Client: The target is a bacterial DUF664 domain-containing protein: MALHLVRCVRLARQEFRRAIEGMSEADLEKRVGGVNSIAWMAGHLAWQEQAYWLTSRGMEPIADLAPYKNGCEPCAPSFAELFAAWEQVTAATDAWLDGLTEDDLRGHFPGRRFFEIENIGSLMMRVFGHYYVHVGQITAIRKILGYDVPGFVGSQEGAYFE

The starting minibinder is: SDDFDLSAKAFYEFLQVFEYEDPFVTDVLYKLIEKIGLEKFKNMSAKERAEEFKKAYKEEKGNDVTEKQFKKLVKFFEKYF

A model of the two together, with the target as the first chain:
Amino acid sequence: MALHLVRCVRLARQEFRRAIEGMSEADLEKRVGGVNSIAWMAGHLAWQEQAYWLTSRGMEPIADLAPYKNGCEPCAPSFAELFAAWEQVTAATDAWLDGLTEDDLRGHFPGRRFFEIENIGSLMMRVFGHYYVHVGQITAIRKILGYDVPGFVGSQEGAYFE
Amino acid sequence: SDDFDLSAKAFYEFLQVFEYEDPFVTDVLYKLIEKIGLEKFKNMSAKERAEEFKKAYKEEKGNDVTEKQFKKLVKFFEKYF
Repeated sequence: MALHLVRCVRLARQEFRRAIEGMSEADLEKRVGGVNSIAWMAGHLAWQEQAYWLTSRGMEPIADLAPYKNGCEPCAPSFAELFAAWEQVTAATDAWLDGLTEDDLRGHFPGRRFFEIENIGSLMMRVFGHYYVHVGQITAIRKILGYDVPGFVGSQEGAYFE
Repeated sequence: SDDFDLSAKAFYEFLQVFEYEDPFVTDVLYKLIEKIGLEKFKNMSAKERAEEFKKAYKEEKGNDVTEKQFKKLVKFFEKYF
């Protein structure tokens, strides 16, 4: 069984999927009140996971996600393209995540000051929190656009703390 | 390179200026100090250090530091240099 922090990251990924259910592609690409689009959020989350779990280990990036590492500026990205990239990045990380031990989580990726300060376990907490920042924004967008809102946090099956 | 290193506390305060959106923003600071030299950078005023960072940030990221961020950078450079 994967480590609890890994299972929490996967719960957060599933909450992102649940948060966008039933929304039209046009609405997923819309900017509401100057907030970045949900399409951008998919690219931004994928950028973080690619940066943390792939390129930090010396692997080639799966997708060109550098445009989405900062707020807003491309203002009309394709949801289909960015969600596909998110799916490719998350899928590519799963075997590595499953193989992590608790001692691995205390380790650090090399080469960057941020990684020298934050060990791998701390980076997982950051990825977890980052997903919920965007889930909160998506919930607000859904309300504004007239969609039903899923519950704040869904089932914790698979991430229950034992 | 110069032997510059931020304490963990200073590192997080620097990231707070940029609201944690890009945790790699400290690479801009390290690159700037390497270019200028640590002793020269220390001999600047806090505002001069913030102006140099603002220029480096725009060159690297393509966006300007906001006025709110600039005020926080001056305070950061007063505290840590």

Consultant: All structures and binding effects here are model predictions, so experiments might show something different.

Client: What happens with tyrosine in place of the binder's Lys61, in helix 4?

Consultant: The starting design has no reliable pose, so Lys61 has no known partners. With tyrosine, predicted binding is improved, making this the best design so far. The ring only grazes the target's Ala66 and Lys69, but removing a positive charge near Lys69 may help.

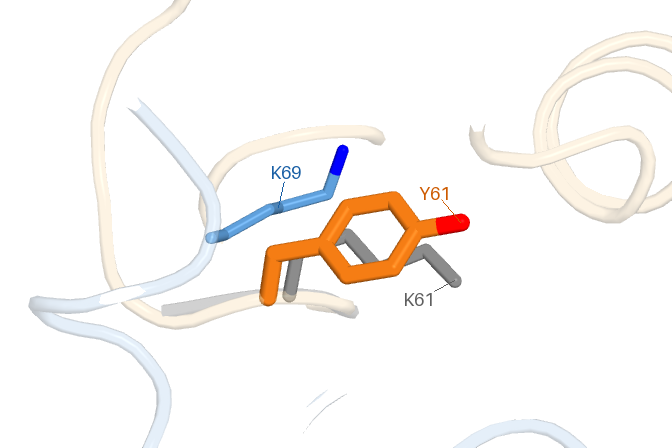
Tyrosine (orange) in place of Lys61 (gray) near the target's Lys69 (blue), with the old binder overlaid on the new pose. These views use one predicted model apiece and draw its polar contacts as dashes; the text goes by what most predictions agree on, which may be fewer bonds.

Client: And aspartate in place of Glu21? This binder loop residue hydrogen-bonds to the target's His44 and, through its backbone, Tyr52.

Consultant: Predicted binding is essentially unchanged, so glutamate stays. The shorter acid keeps the backbone bond but loses His44, suggesting that contact is dispensable or offset by new packing nearby.

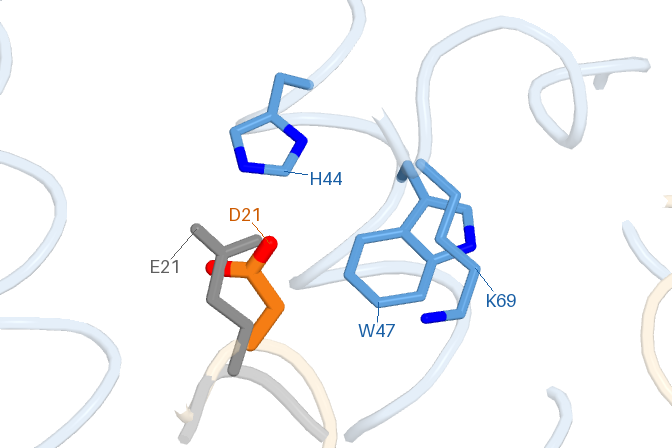
Aspartate in place of Glu21, with the target's His44, Trp47 and Lys69.

Client: What about tryptophan in place of the binder's neighboring Tyr20, whose backbone hydrogen-bonds to the target's Arg126?

Consultant: Little difference in affinity is expected, and tyrosine is kept. Tryptophan finds no lasting partner, and the pose shifts. The binder loop gives up several polar bonds but gains packing on the target's Lys69 and Asn70, perhaps an even trade.

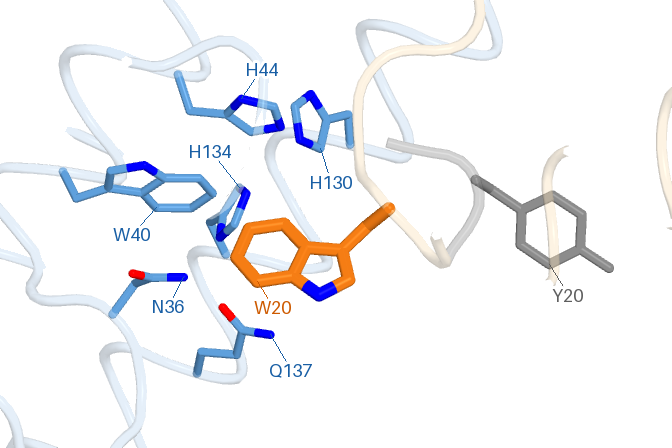
Tryptophan in place of Tyr20, old binder overlaid on the new pose, with target residues including Trp40, His44 and His130.

Client: The binder's Phe24, in helix 2, nestles among the target's Tyr52, Ser56, Phe109, Arg112, Phe114 and Leu123. How does methionine in place of Phe24 fare?

Consultant: It is expected to reduce affinity and is dropped. Methionine reaches the target's Phe115 but loses Ser56, Phe109 and Leu123. A flexible chain probably fills this largely aromatic pocket less well than a flat ring.

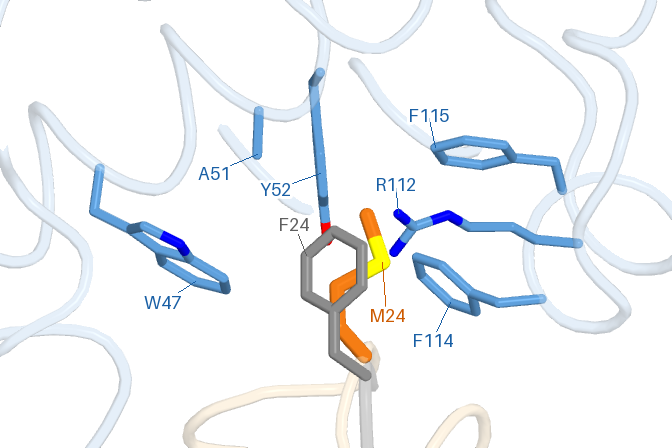
Methionine in place of Phe24, old binder overlaid on the new pose, with target residues including Tyr52, Arg112, Phe114 and Phe115.

Client: And glutamine in place of Asp3, a binder loop residue that just brushes the target's Arg113?

Consultant: Predicted binding stays about level, so aspartate remains. Glutamine rests against Arg113, but the added contact may only make up for the lost negative charge.

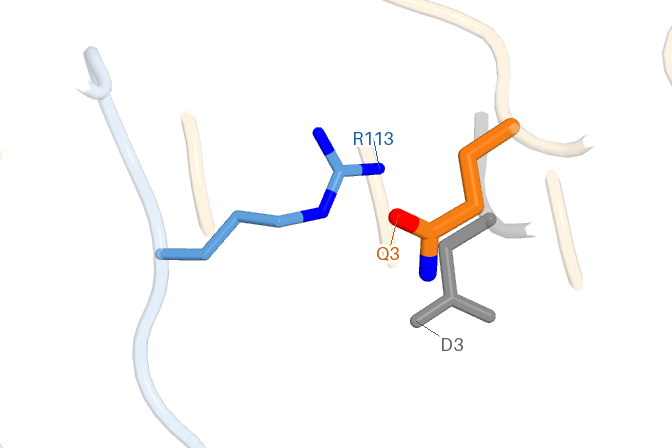
Glutamine in place of Asp3, beside the target's Arg113.

Client: What does leucine in place of Pro23 do? The proline begins the binder's helix 2 and lies against the target's Tyr52, Leu123 and Arg126.

Consultant: This mutant's predicted binding is reduced, so proline stays. Leucine contacts the target's Phe114 and Arg126 in a shifted pose, and the binder's Tyr20 and Glu21 lose their hydrogen bonds. Proline's compact, rigid ring likely helps position the preceding loop.

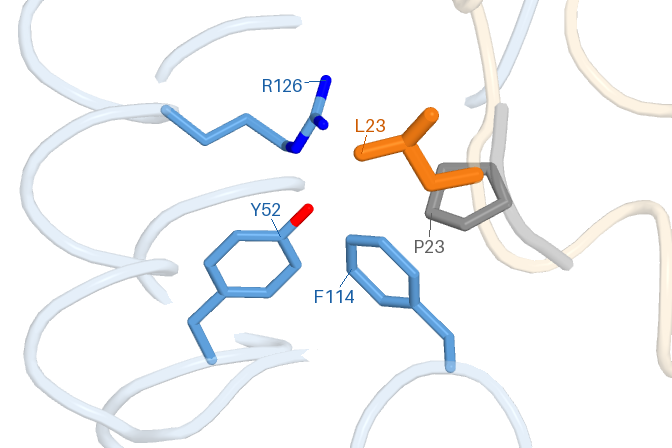
Leucine in place of Pro23, old binder overlaid on the new pose, with the target's Tyr52, Phe114 and Arg126.

Client: What about alanine in place of the binder's Phe24, the ring in the pocket by the target's Tyr52 and Phe114?

Consultant: Predicted binding is sharply reduced, and the change is rejected. No dependable pose remains. A methyl group presumably leaves the pocket empty, which, together with the methionine result, points to Phe24 as an anchor.

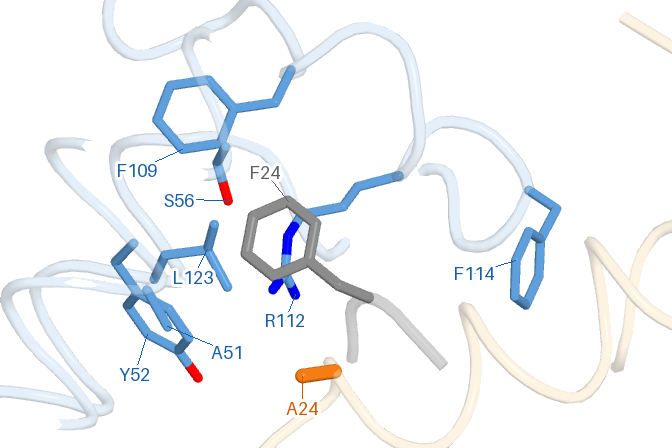
Alanine in place of Phe24, with target residues including Tyr52, Phe109, Phe114 and Leu123.

Client: How about glutamine in place of Ala8 together with isoleucine in place of Tyr30? The binder's Ala8, in helix 1, touches the target's Phe115, while its Tyr30, in helix 2, leans on Arg113.

Consultant: The pair leaves predicted binding much as it was, and neither is adopted. Glutamine still meets Phe115, while isoleucine hardly reaches Arg113. Both effects could be small, or they could cancel.

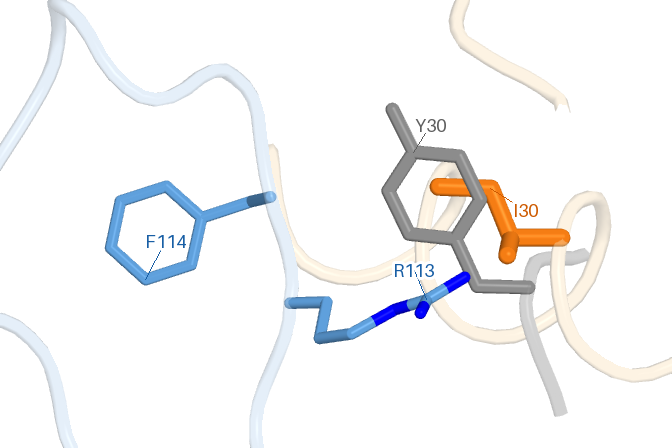
Isoleucine in place of Tyr30, with the target's Arg113 and Phe114.

Client: The binder's loop residue Asp22 sits against the target's Trp47 and forms a salt bridge with Lys69. What about asparagine in place of Asp22?

Consultant: That is expected to reduce affinity, so aspartate is retained. Asparagine keeps Trp47 but cannot form the salt bridge, and the binder's Pro23 and Phe24 slip off the target's Leu123. The shapes are so similar that charge is the likely cause.

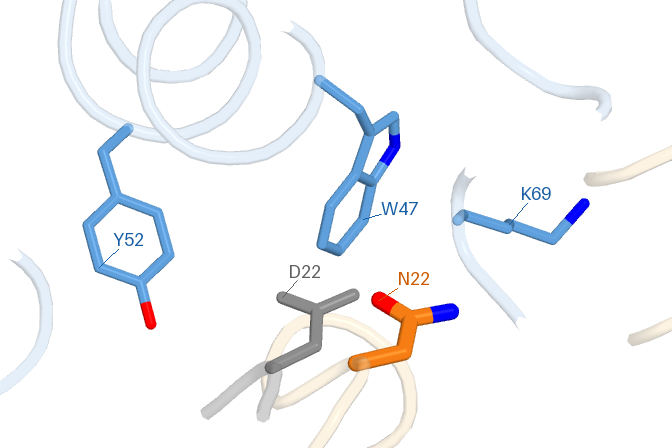
Asparagine in place of Asp22, with the target's Trp47, Tyr52 and Lys69.

Client: And phenylalanine in place of that same Asp22, beside the target's Trp47 and Lys69?

Consultant: A large drop in affinity is predicted, and the mutant is set aside. Its pose cannot be trusted. Besides removing the charge, the ring may be too bulky for this spot.

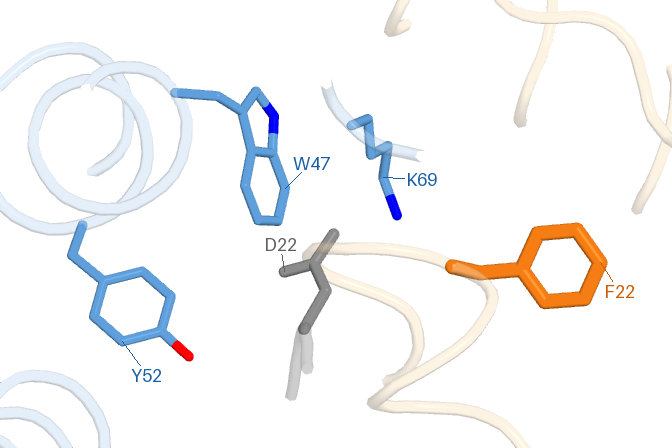
Phenylalanine in place of Asp22, overlaid on the earlier pose, with the target's Trp47, Tyr52 and Lys69.

Client: What about lysine in place of Tyr61 plus serine in place of Asn63? The binder's Tyr61 grazes the target's Ala66 and Lys69, and its loop residue Asn63 hydrogen-bonds to Ala66's backbone.

Consultant: Together they are expected to reduce affinity, so both are discarded. The pose becomes uncertain again, as in the starting design. Restoring lysine could explain that alone, so serine's effect is unknown.

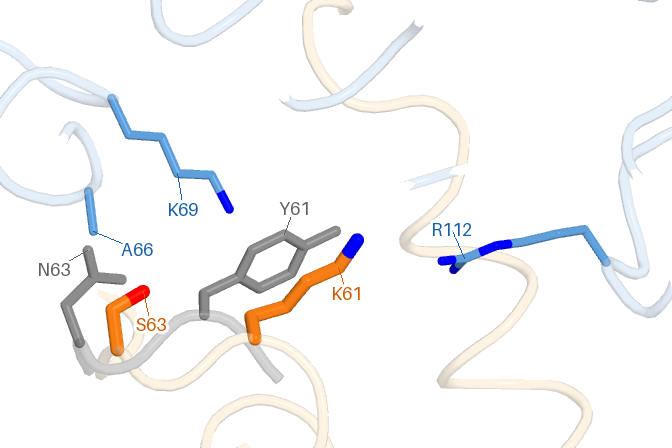
Lysine in place of Tyr61 and serine in place of Asn63, with the target's Ala66, Lys69 and Arg112.

Client: The binder's Tyr12, in helix 1, touches and hydrogen-bonds to the target's Glu118. What does aspartate in place of Tyr12 do?

Consultant: Predicted binding is about unchanged, and tyrosine stays. Aspartate makes no persistent contact, while the binder's Pro23 now meets Glu118. The tyrosine's bond seems dispensable in this pose.

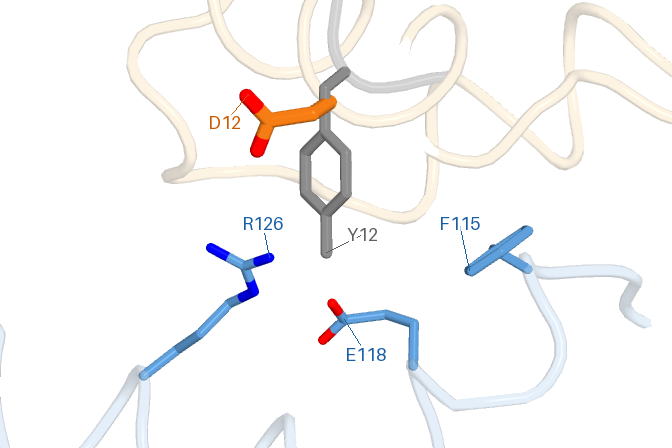
Aspartate in place of Tyr12, with the target's Phe115, Glu118 and Arg126.

Client: And isoleucine in place of the binder's adjacent Phe11, which rests on the target's Phe115 and Glu118?

Consultant: This is expected to enhance affinity, and it joins Tyr61 in the best design so far. The pose shifts, bringing the binder's Ile11 and Ala8 onto the target's Ile117, and its Leu15 onto Phe114. The smaller, branched side chain may let helix 1 settle on this hydrophobic patch, outweighing the bonds its Tyr20 and Glu21 lose.

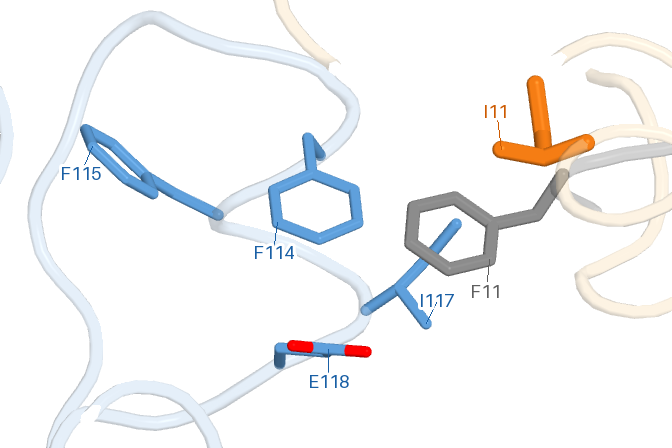
Isoleucine in place of Phe11, with the target's Phe114, Phe115, Ile117 and Glu118.

Client: The binder's Tyr61 now lies against the target's Lys69 and Asn70. What about phenylalanine in place of Tyr61?

Consultant: Predicted binding is reduced, so tyrosine is kept. Phenylalanine holds Lys69 but loses Asn70, and the binder's Glu60 loses its salt bridge with Lys69. The hydroxyl probably suits this polar target loop better than a bare ring.

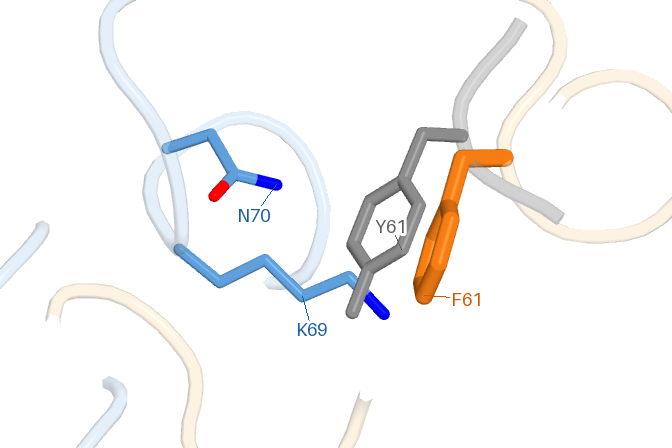
Phenylalanine in place of Tyr61, with the target's Lys69 and Asn70.

Client: And phenylalanine in place of the binder's Tyr12, which now contacts the target's Ile117 and hydrogen-bonds to Glu118?

Consultant: Affinity is expected to fall, and the change is dropped. The ring touches the target's Phe114, Ile117 and Glu118 but cannot make the hydrogen bond. Aspartate lost that bond harmlessly before the pose shifted, so it may matter only in the present arrangement.

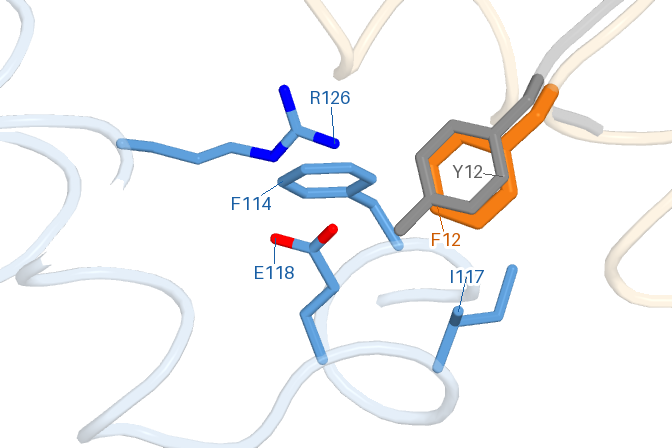
Phenylalanine in place of Tyr12, with the target's Phe114, Ile117, Glu118 and Arg126.

Client: What about proline in place of Ala8 with isoleucine in place of Thr26? The binder's Ala8 sits on the target's Ile117, while its Thr26, in helix 2, skims Arg113 and Phe114.

Consultant: Predicted binding is greatly improved, and both enter the best design so far. Proline stays on Ile117, isoleucine presses against Arg113, and the binder's Asp27 and Tyr30 gain hydrogen bonds to that arginine's backbone and side chain, respectively. Proline may steady the start of helix 1, and isoleucine may brace the arginine, but neither can be credited alone.

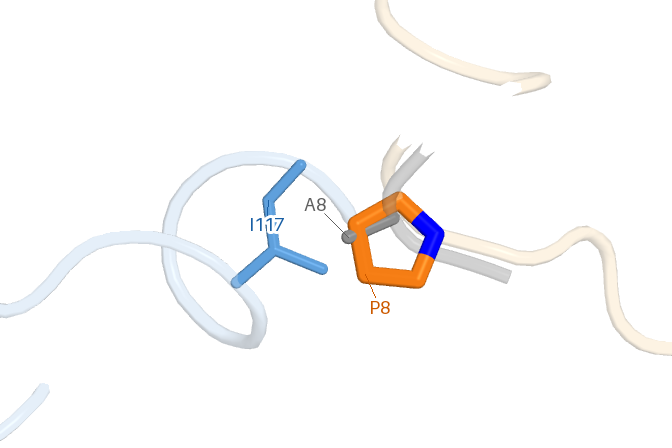
Proline in place of Ala8, beside the target's Ile117.

Client: How does phenylalanine in place of the binder's Pro8 fare, at that contact with the target's Ile117?

Consultant: It is expected to reduce affinity, so proline remains. The ring still touches Ile117, but the binder's Leu6 loses its backbone bond to the target's Arg113, and its Phe24 leaves Phe114. Extra bulk or lost rigidity may unsettle the fit.

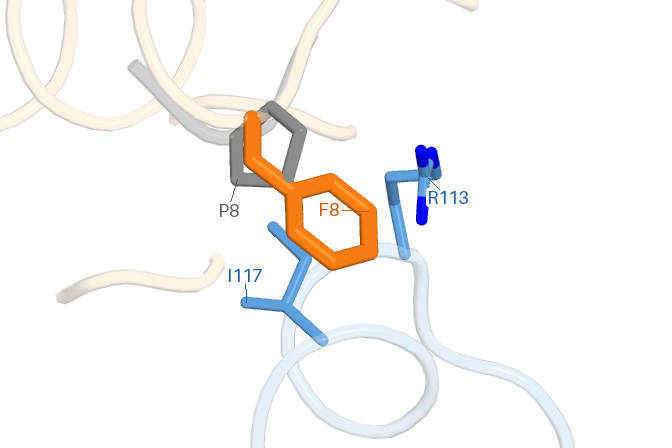
Phenylalanine in place of Pro8, with the target's Arg113 and Ile117.

Client: And leucine in place of the binder's Glu21, now only in glancing contact with the target's His44, Trp47 and Lys69?

Consultant: Predicted binding is improved, and leucine is carried forward. It packs against His44 and hydrogen-bonds to it through the backbone, while the binder's Asn63 gains contact with the target's Cys72. A nonpolar chain probably covers the histidine ring better than a loosely engaged acid.

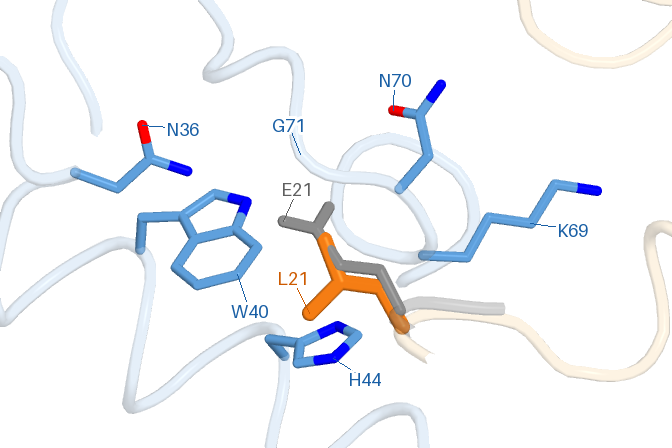
Leucine in place of Glu21, with target residues including Trp40, His44 and Lys69.

Client: Which design is best overall?

Consultant: That last mutant, with Pro8, Ile11, Leu21, Ile26 and Tyr61. It has a confidently modelled interface and far better predicted binding than the start. Its sequence is: SDDFDLSPKAIYEFLQVFEYLDPFVIDVLYKLIEKIGLEKFKNMSAKERAEEFKKAYKEEYGNDVTEKQFKKLVKFFEKYF

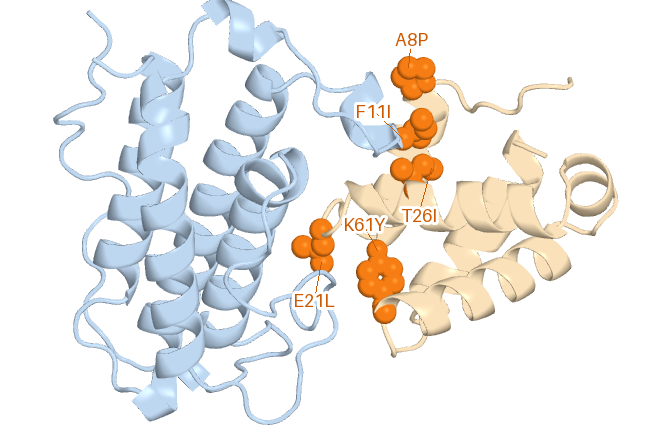
The final complex, with the target pale blue, the binder pale orange and side chains that differ from the start as orange spheres.

Client: What does this target want from a binder?

Consultant: The predictions favor an aromatic anchor at binder position 24, finally seated among the target's Trp47, Ala51, Tyr52, Arg112 and Phe115. Just before it, they favor leucine at 21 against His44, a small acid at 22 near Trp47 and Lys69, and proline at 23.

In helix 1, they favor the binder's nonpolar Ile11 and Leu15 on the target's Ile117 and Phe114, with Tyr12 bonding to Glu118. Pro8 and Ile26 are favored as a pair. The target's Arg113 is surrounded by the binder's Asp5, Leu6, Ile26 and Tyr30, while the binder's Asp27 forms a salt bridge with Arg112. The target's Lys69 and Asn70 suit an acid and polar residues, supplied by the binder's Glu60, Tyr57, Tyr61 and Asn63.

The predictions argue against shrinking the binder's Phe24, neutralizing Asp22, placing leucine at 23 or phenylalanine at 8 or 11, returning lysine to 61, and, in the later pose, removing the hydroxyl from Tyr12 or Tyr61.